# Reading the interface of a minibinder for RaiA

The starting design is a 79-residue helical minibinder against the ribosome-associated translation inhibitor RaiA from Bacteroidota, whose sequence here may be a single domain.

Target: MRIIIETPDFKASPSLKTFIESKVAKLEKLHKGIISAEITLEIDVKKTKEVIRCTLILNIPGKDEYVKASSSIFEDAILKAVEAAQRRLRIRKTQTLLDRKKGVKVKSR

Starting design: MSPIKLRMLRRIAESKYADDARGVILRIIRKEMSKEERIKFLKWLLNVLERKIREEKDEMLRKEYEEYKKEVEEELAKQ

The predicted pose of the binder on its target:
Amino acid sequence: MRIIIETPDFKASPSLKTFIESKVAKLEKLHKGIISAEITLEIDVKKTKEVIRCTLILNIPGKDEYVKASSSIFEDAILKAVEAAQRRLRIRKTQTLLDRKKGVKVKSR
Amino acid sequence: MSPIKLRMLRRIAESKYADDARGVILRIIRKEMSKEERIKFLKWLLNVLERKIREEKDEMLRKEYEEYKKEVEEELAKQ
């Protein structure tokens, strides 16, 4: 899985990049087919609360996953976005299992 | 600068990865603070960074704080 970090308004430090990579790499355990993860960190200078936005796009064959999270600090915005992506991947995994079972036609619920 | 926005800047500056926002913070204080406010903010920020440098055990992050402190000292000298 390729990890792409975008920081249009600043230069991300090695420490921040390492933190992002470590948290995002966990998503591959939930879905092996992820081609790339693109993280965008932005600081919205017009806001006074939750000024940091983390956008995370997972490029997956069939359908990409897209999540956003905001917080007052970088690490929290990143963790919230990763947690949202984990929820999306778990739902996706459940849906895949249900689709495979449709081919068997389970009549009981 | 409004008290709410100042609190926001201080919260960012006190966070672990604050040095990544340094360019944005410096741009905001140059644009939106008076000279007196900037001097006060930069002196406060130096104290925060000195504490972080003293307390941080991760050598890579401590070096990042030291670099940020140097930039803050240079900015204060420009006032």

The binder's first helix lies along the target's loop residues V45, T48, V51 and S72. The loop that follows sets Y17 against target S15, L16, F19 and E75, and the second helix covers target F10, S13, I43, V45 and F74. From the fourth helix, M60 rests on target P14 and S15, while E64 hydrogen-bonds to target S13 and S15.

Structures and outcomes alike are computed, with nothing measured in a lab. Mutations are all in the binder, and each design is made from and compared with the baseline, the best design so far.

## I12L

Binder I12, in the first helix, only grazes target V51 and S72. What does its isomer leucine do?

Prediction: Computed binding goes up sharply, and I12L joins the baseline. L12 settles against target V51 and I52. Branching farther from the backbone probably helps it reach this hydrophobic patch, and leucine also favors helices.

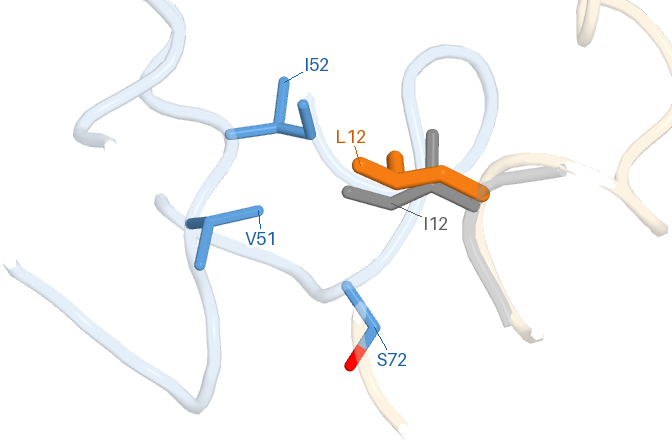
I12L near target V51, I52 and S72, with the old side chain gray, the new one orange and target residues blue. Here and below, any dashes link polar atoms that lie close in one sampled model; some don't hold up in repeat predictions, and the text doesn't count them.

## M8K

Binder M8, a turn earlier, rests on target T48 and V51. How does lysine fare here?

Prediction: The design is predicted to bind far worse. K8 keeps both contacts and hydrogen-bonds to the backbone of target K47 and T48, but binder I4 loses target T48, and binder K5 loses its bond to the target V45 backbone. The new bonds apparently fail to offset disturbing these neighbors.

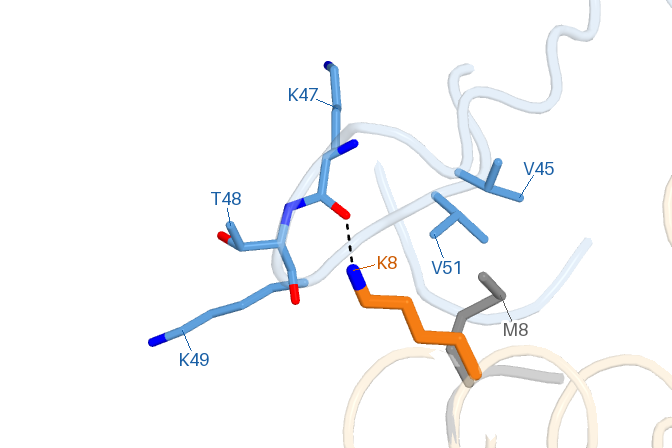
M8K with target V45, K47, T48, K49 and V51.

## Y17L

Binder Y17 reaches from its loop to target S15, L16, F19 and E75. What happens with leucine?

Prediction: This is a large predicted loss, and the binder cannot be placed reliably. The site may need the breadth of an aromatic ring, or tyrosine's hydroxyl.

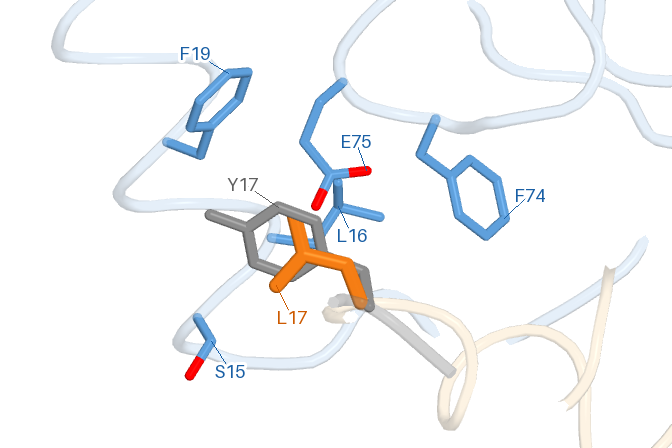
Y17L with target S15, L16, F19, F74 and E75.

## R11Y/R27T

Binder R11 lies against target S72, and R27, in the second helix, brushes target D9. What follows from replacing both arginines?

Prediction: The pair underperforms in silico. Y11 still meets target S72, while T27 finds no lasting partner. Losing positive charge near the acidic target D9 may matter, but either mutation could be responsible.

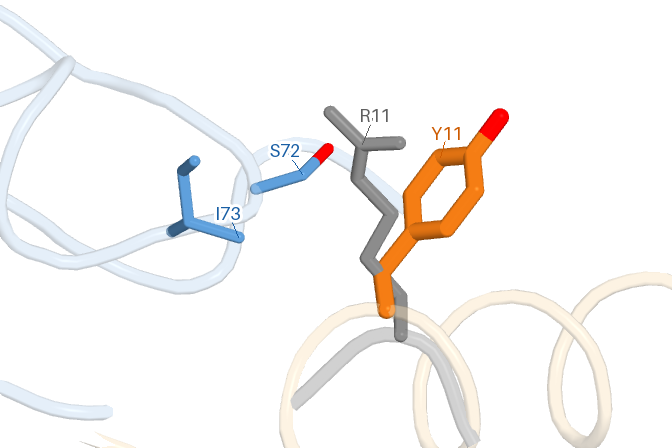
R11Y with target S72 and I73.

## R27Y

Binder R27 has only that light contact with target D9. How does tyrosine compare?

Prediction: Computed binding goes down. Y27 leans on target V45, binder I4 gains target K49, and the binder K16 backbone bonds to target E75, but binder L12 loses target I52. Arginine's attraction to target D9 may be worth more than the light contact suggests.

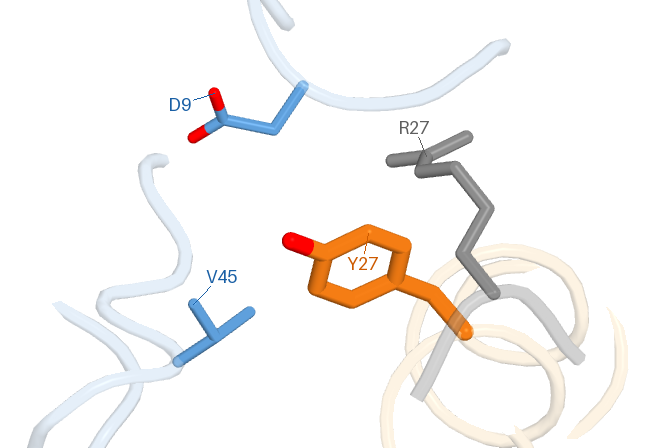
R27Y with target D9 and V45.

## M8K/R22A

Binder M8 sits on target T48 and V51, while R22, in the second helix, has no regular target partner. What does this pairing do?

Prediction: It is a much poorer predicted binder. K8 now touches target K49 and bonds to its backbone, and A22 stays clear. Binder I4 and K5 again lose their links to target T48 and V45, so M8K, costly on its own, is the likely cause.

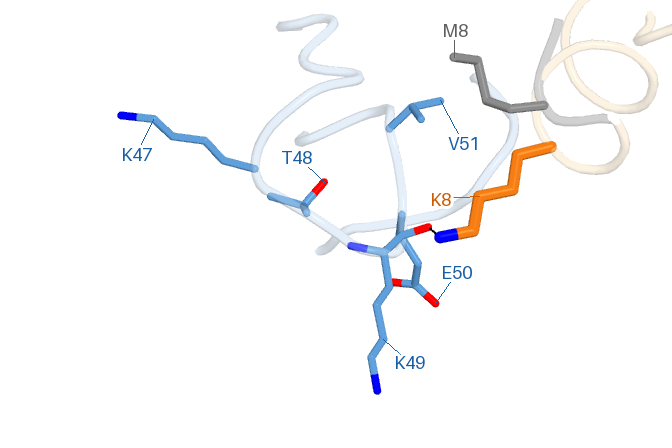
M8K with target K47, T48, K49, E50 and V51.

## M8L/K16E

Binder M8 contacts target T48 and V51, and loop residue K16 skims target E75. How do leucine and a charge reversal fare?

Prediction: Computed binding falls steeply, leaving the binder's placement uncertain. Leucine may lack methionine's flexible reach, or E16 may repel target E75; the two effects cannot be separated.

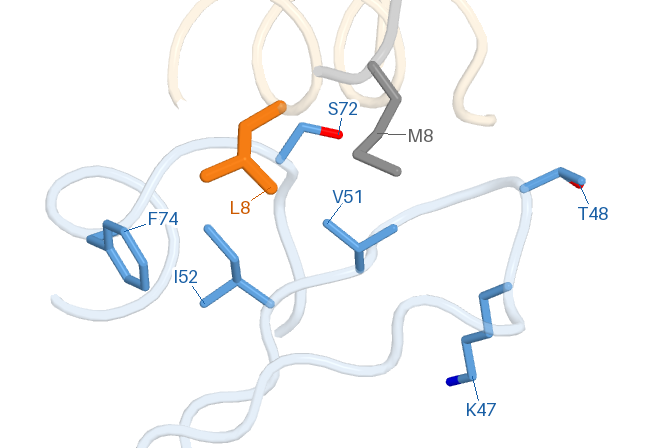
M8L with target K47, T48, V51, I52, S72 and F74.

## L12Y/E64R

Binder L12 nestles against target V51 and I52, and E64 hydrogen-bonds to the side chain and backbone of target S15. What do bulkier residues do?

Prediction: The design underperforms badly in silico, with no dependable binding arrangement. Tyrosine may crowd leucine's spot, and arginine cannot accept hydrogen bonds as glutamate does. Either could account for the result.

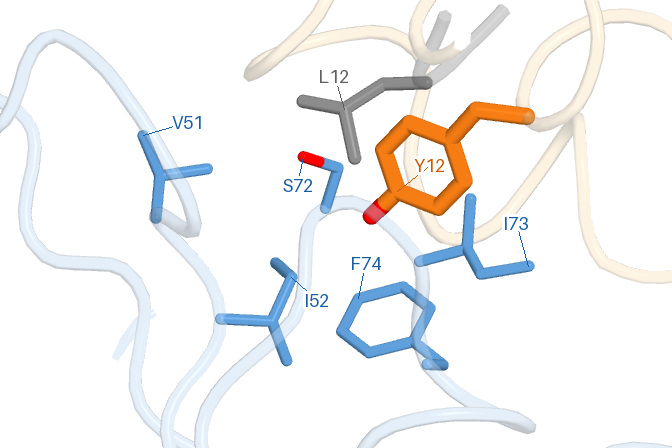
L12Y with target V51, I52, S72, I73 and F74.

## D20S/K40A

Binder D20, in the second helix, touches target F10, S13, L16 and F74 and hydrogen-bonds to S13. K40, in the third helix, is away from the interface. What do smaller, neutral residues do?

Prediction: The design is predicted to bind better, and both mutations enter the baseline. S20 keeps the bonds to target S13 and the contacts with target F10 and F74. A40 touches no target residue, and binder I4 loses target T48. Removing a charge beside aromatic rings plausibly helps, though K40A may contribute too.

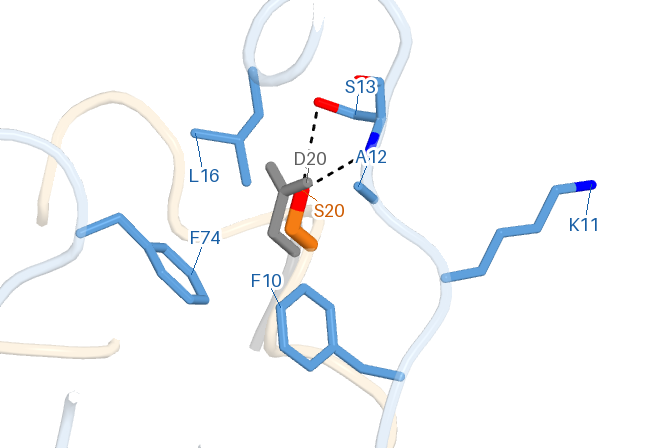
D20S with target F10, K11, A12, S13, L16 and F74.

## R11H/L12D

Binder R11 rests on target S72, and in this baseline L12 lightly touches target V51, I52, S72 and I73. How do histidine and aspartate compare?

Prediction: A large predicted loss results, and the complex cannot be modelled with confidence. Aspartate probably suits this mostly hydrophobic patch poorly, although R11H may share the cost.

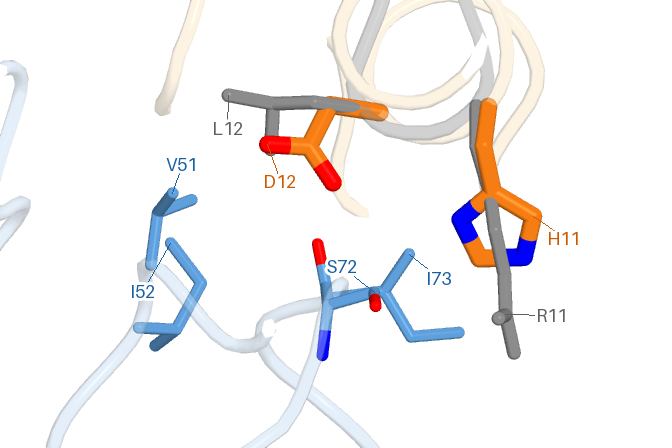
R11H/L12D laid onto the earlier design's pose, with target V51, I52, S72 and I73.

## R11Y/E64L

Binder R11 meets target S72, while E64 hydrogen-bonds to target S13 and S15. What happens when both lose their charge?

Prediction: Computed binding drops sharply. Y11 has no consistent partner, and L64 touches target P14 without hydrogen bonding. Binder I4 regains target T48 and binder D19 bonds to target S13, but binder K5 and S15 lose target T48 and I73, respectively. Glutamate's missing bonds are a plausible cause, though R11Y may add to the loss.

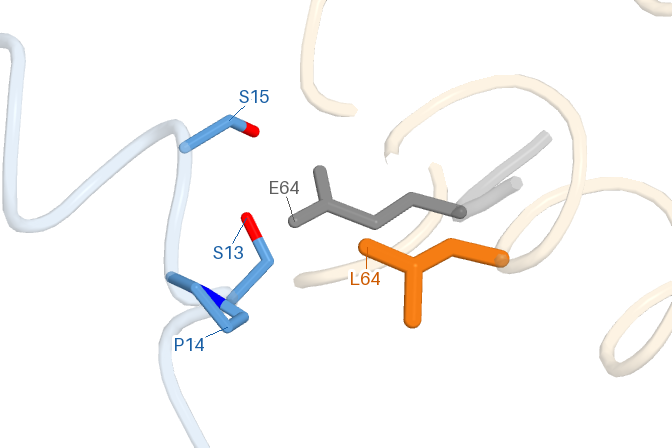
E64L with target S13, P14 and S15.

## Y17W/S20L

Binder Y17 spans target S15, L16, F19 and E75, and S20 bonds to target S13 beside F10 and F74. What does more hydrophobic bulk do?

Prediction: This design is predicted to bind much worse. W17 adds target F74 and a hydrogen bond to target S15. L20 spreads onto target A12 and L16 but cannot make serine's bonds, and binder K5 loses its bond to target V45. Lost hydrogen bonds or crowding may outweigh the broader contact.

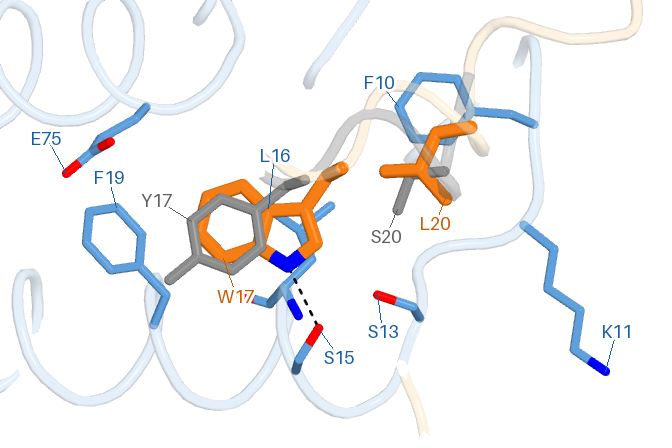
Y17W/S20L with target F10, K11, S13, S15, L16, F19 and E75.

## G23D

Binder G23 sits in the second helix without a lasting target contact. What does adding an acidic side chain do?

Prediction: Computed binding stays about the same, and the baseline keeps glycine. D23 also finds no partner, which probably explains the indifference.

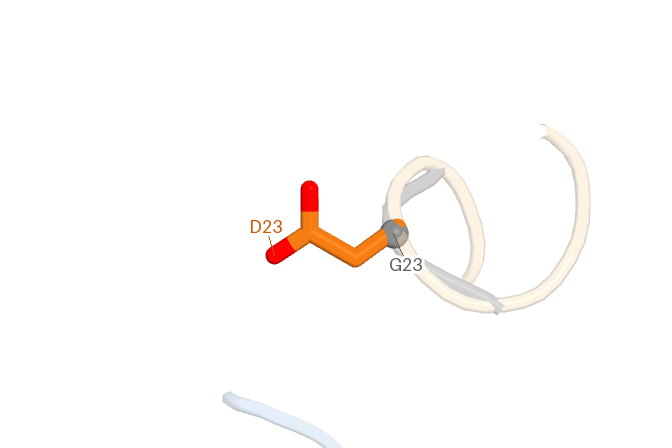
G23D, with no target residue close enough to be drawn.

## Y17K

Binder Y17 lies across target S15, L16, F19 and E75. How does lysine do beside this mix of polar and hydrophobic residues?

Prediction: It is a far poorer predicted binder, with no reliable placement. Any attraction to target E75 seemingly cannot replace the ring's fit against target L16 and F19.

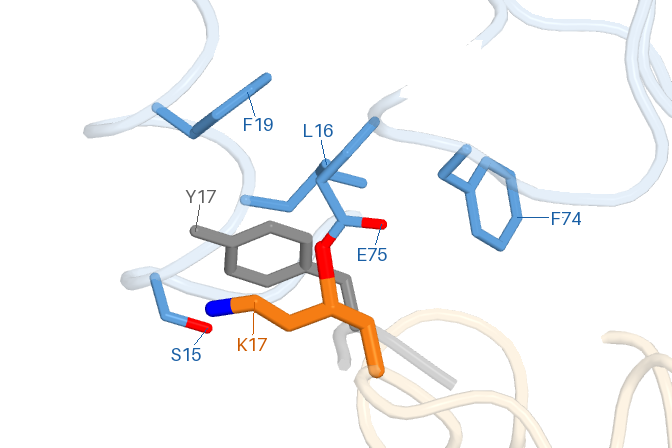
Y17K with target S15, L16, F19, F74 and E75.

## L61N/E64D

In the fourth helix, binder L61 grazes target S15, and E64 bonds to target S13 and S15. What do asparagine and a shorter acid do?

Prediction: The pair underperforms by a wide margin in silico. Neither new residue holds on to the target, and binder M60 loses target P14. Aspartate likely falls short of the serines despite keeping the charge, though L61N may also loosen this helix.

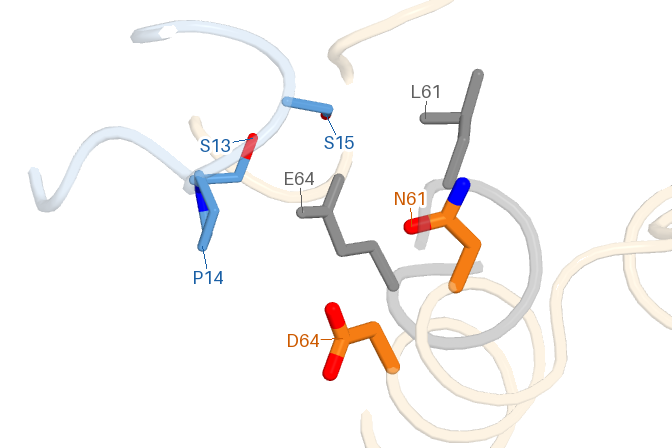
L61N/E64D with target S13, P14 and S15.

## D19V/I28V

In the second helix, binder D19 brushes target S13 and I28 rests on target V45. What does valine do at both positions?

Prediction: The design outperforms the baseline in silico, so both mutations are carried forward. The valines keep the same partners, while binder I4 replaces K5 against target T48. These small shifts do not explain the gain or show which mutation supplies it.

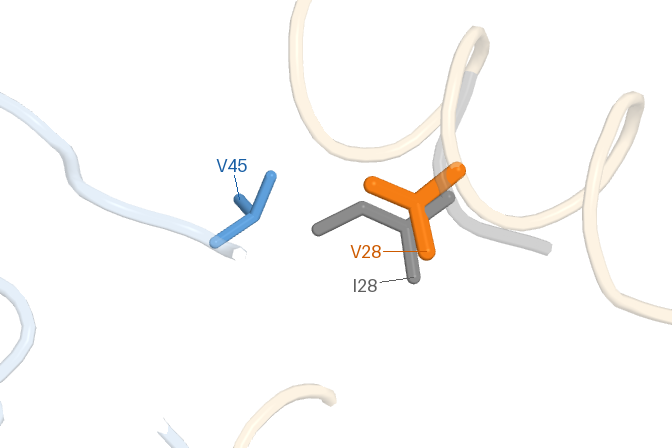
I28V with target V45.

## Y17L/S20D

Binder Y17 covers target S15, L16, F19 and E75, and S20 bonds to target S13 beside F10 and F74. What happens with leucine and a return to aspartate?

Prediction: Computed binding goes down steeply. L17 keeps tyrosine's partners and adds target F74, and D20 retains the bonds to target S13. Binder L12 and K16 gain links to target I52 and E75, respectively, but binder E64 loses its bond to target S13. Y17L, very costly alone, probably drives the loss, and the restored charge may add to it.

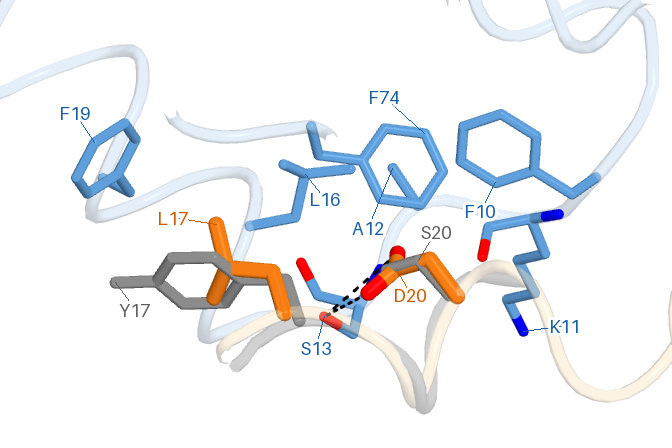
Y17L/S20D with target F10, K11, A12, S13, L16, F19 and F74.

## I4H/S15H

Binder I4, in the first helix, touches target T48, and binder S15, in the loop, touches target I73. How do two histidines fare?

Prediction: The result is a predicted loss. Both keep their partners, and H15 also touches target F74 and bonds to its backbone. Binder L12 gains target I52, and binder K16 gains target E75. The contacts leave this decline unexplained.

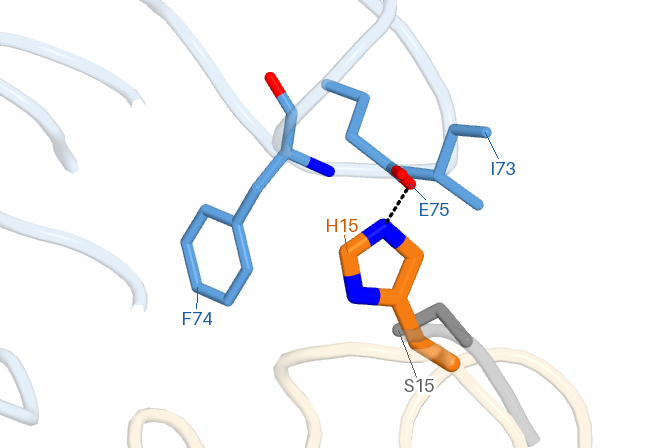
S15H with target I73, F74 and E75.

## R27H/E64R

Binder R27 skims target D9, and E64 bonds to target S13 and S15. What do histidine and arginine do here?

Prediction: The design is predicted to bind far worse, and its position on the target is uncertain. Losing glutamate's hydrogen bonds is a likely cause, although other replacements of R27 also accompany losses.

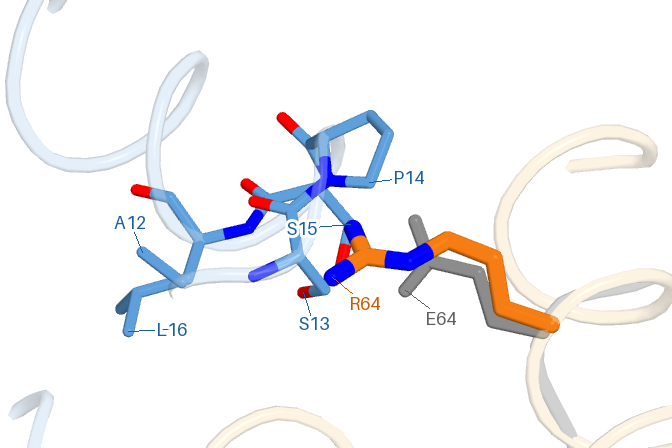
E64R laid onto the earlier design's pose, with target A12, S13, P14, S15 and L16.

## What the target wants

The best design carries I12L/D19V/D20S/I28V/K40A. It is predicted to bind far better than the start, with a confidently modelled interface.

Final design: MSPIKLRMLRRLAESKYAVSARGVILRVIRKEMSKEERIAFLKWLLNVLERKIREEKDEMLRKEYEEYKKEVEEELAKQ

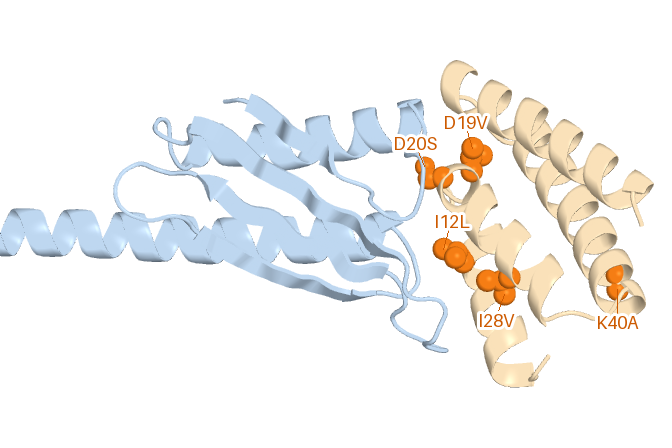
The whole final complex, with the target pale blue, the binder pale orange and side chains that differ from the start as orange spheres.

In the binder's first helix, the predictions favor methionine at 8, against target T48 and V51, and leucine at 12, near target V51 and I52. I12L is the only gain traced to a single mutation, although its contacts are light in later models. In the loop, they favor tyrosine at 17 across target L16 and F19.

Around the target's S13 and S15, the predictions favor well-placed hydrogen bonds: a small, neutral serine at binder position 20 and glutamate's length and charge at 64. Both preferences rest on paired mutations. Binder A21, V24 and V28 supply compact hydrophobic contacts with target F74, I43 and V45, respectively. Arginine is favored at 27, while 23 tolerates aspartate.

The predictions argue against lysine at 8, leucine or lysine at 17 and tyrosine at 27. Less directly, they argue against bulk or charge at 12, bulk at 20 and replacing R11 or E64. Extra contacts alone are a poor guide, since several designs add them and still lose computed binding.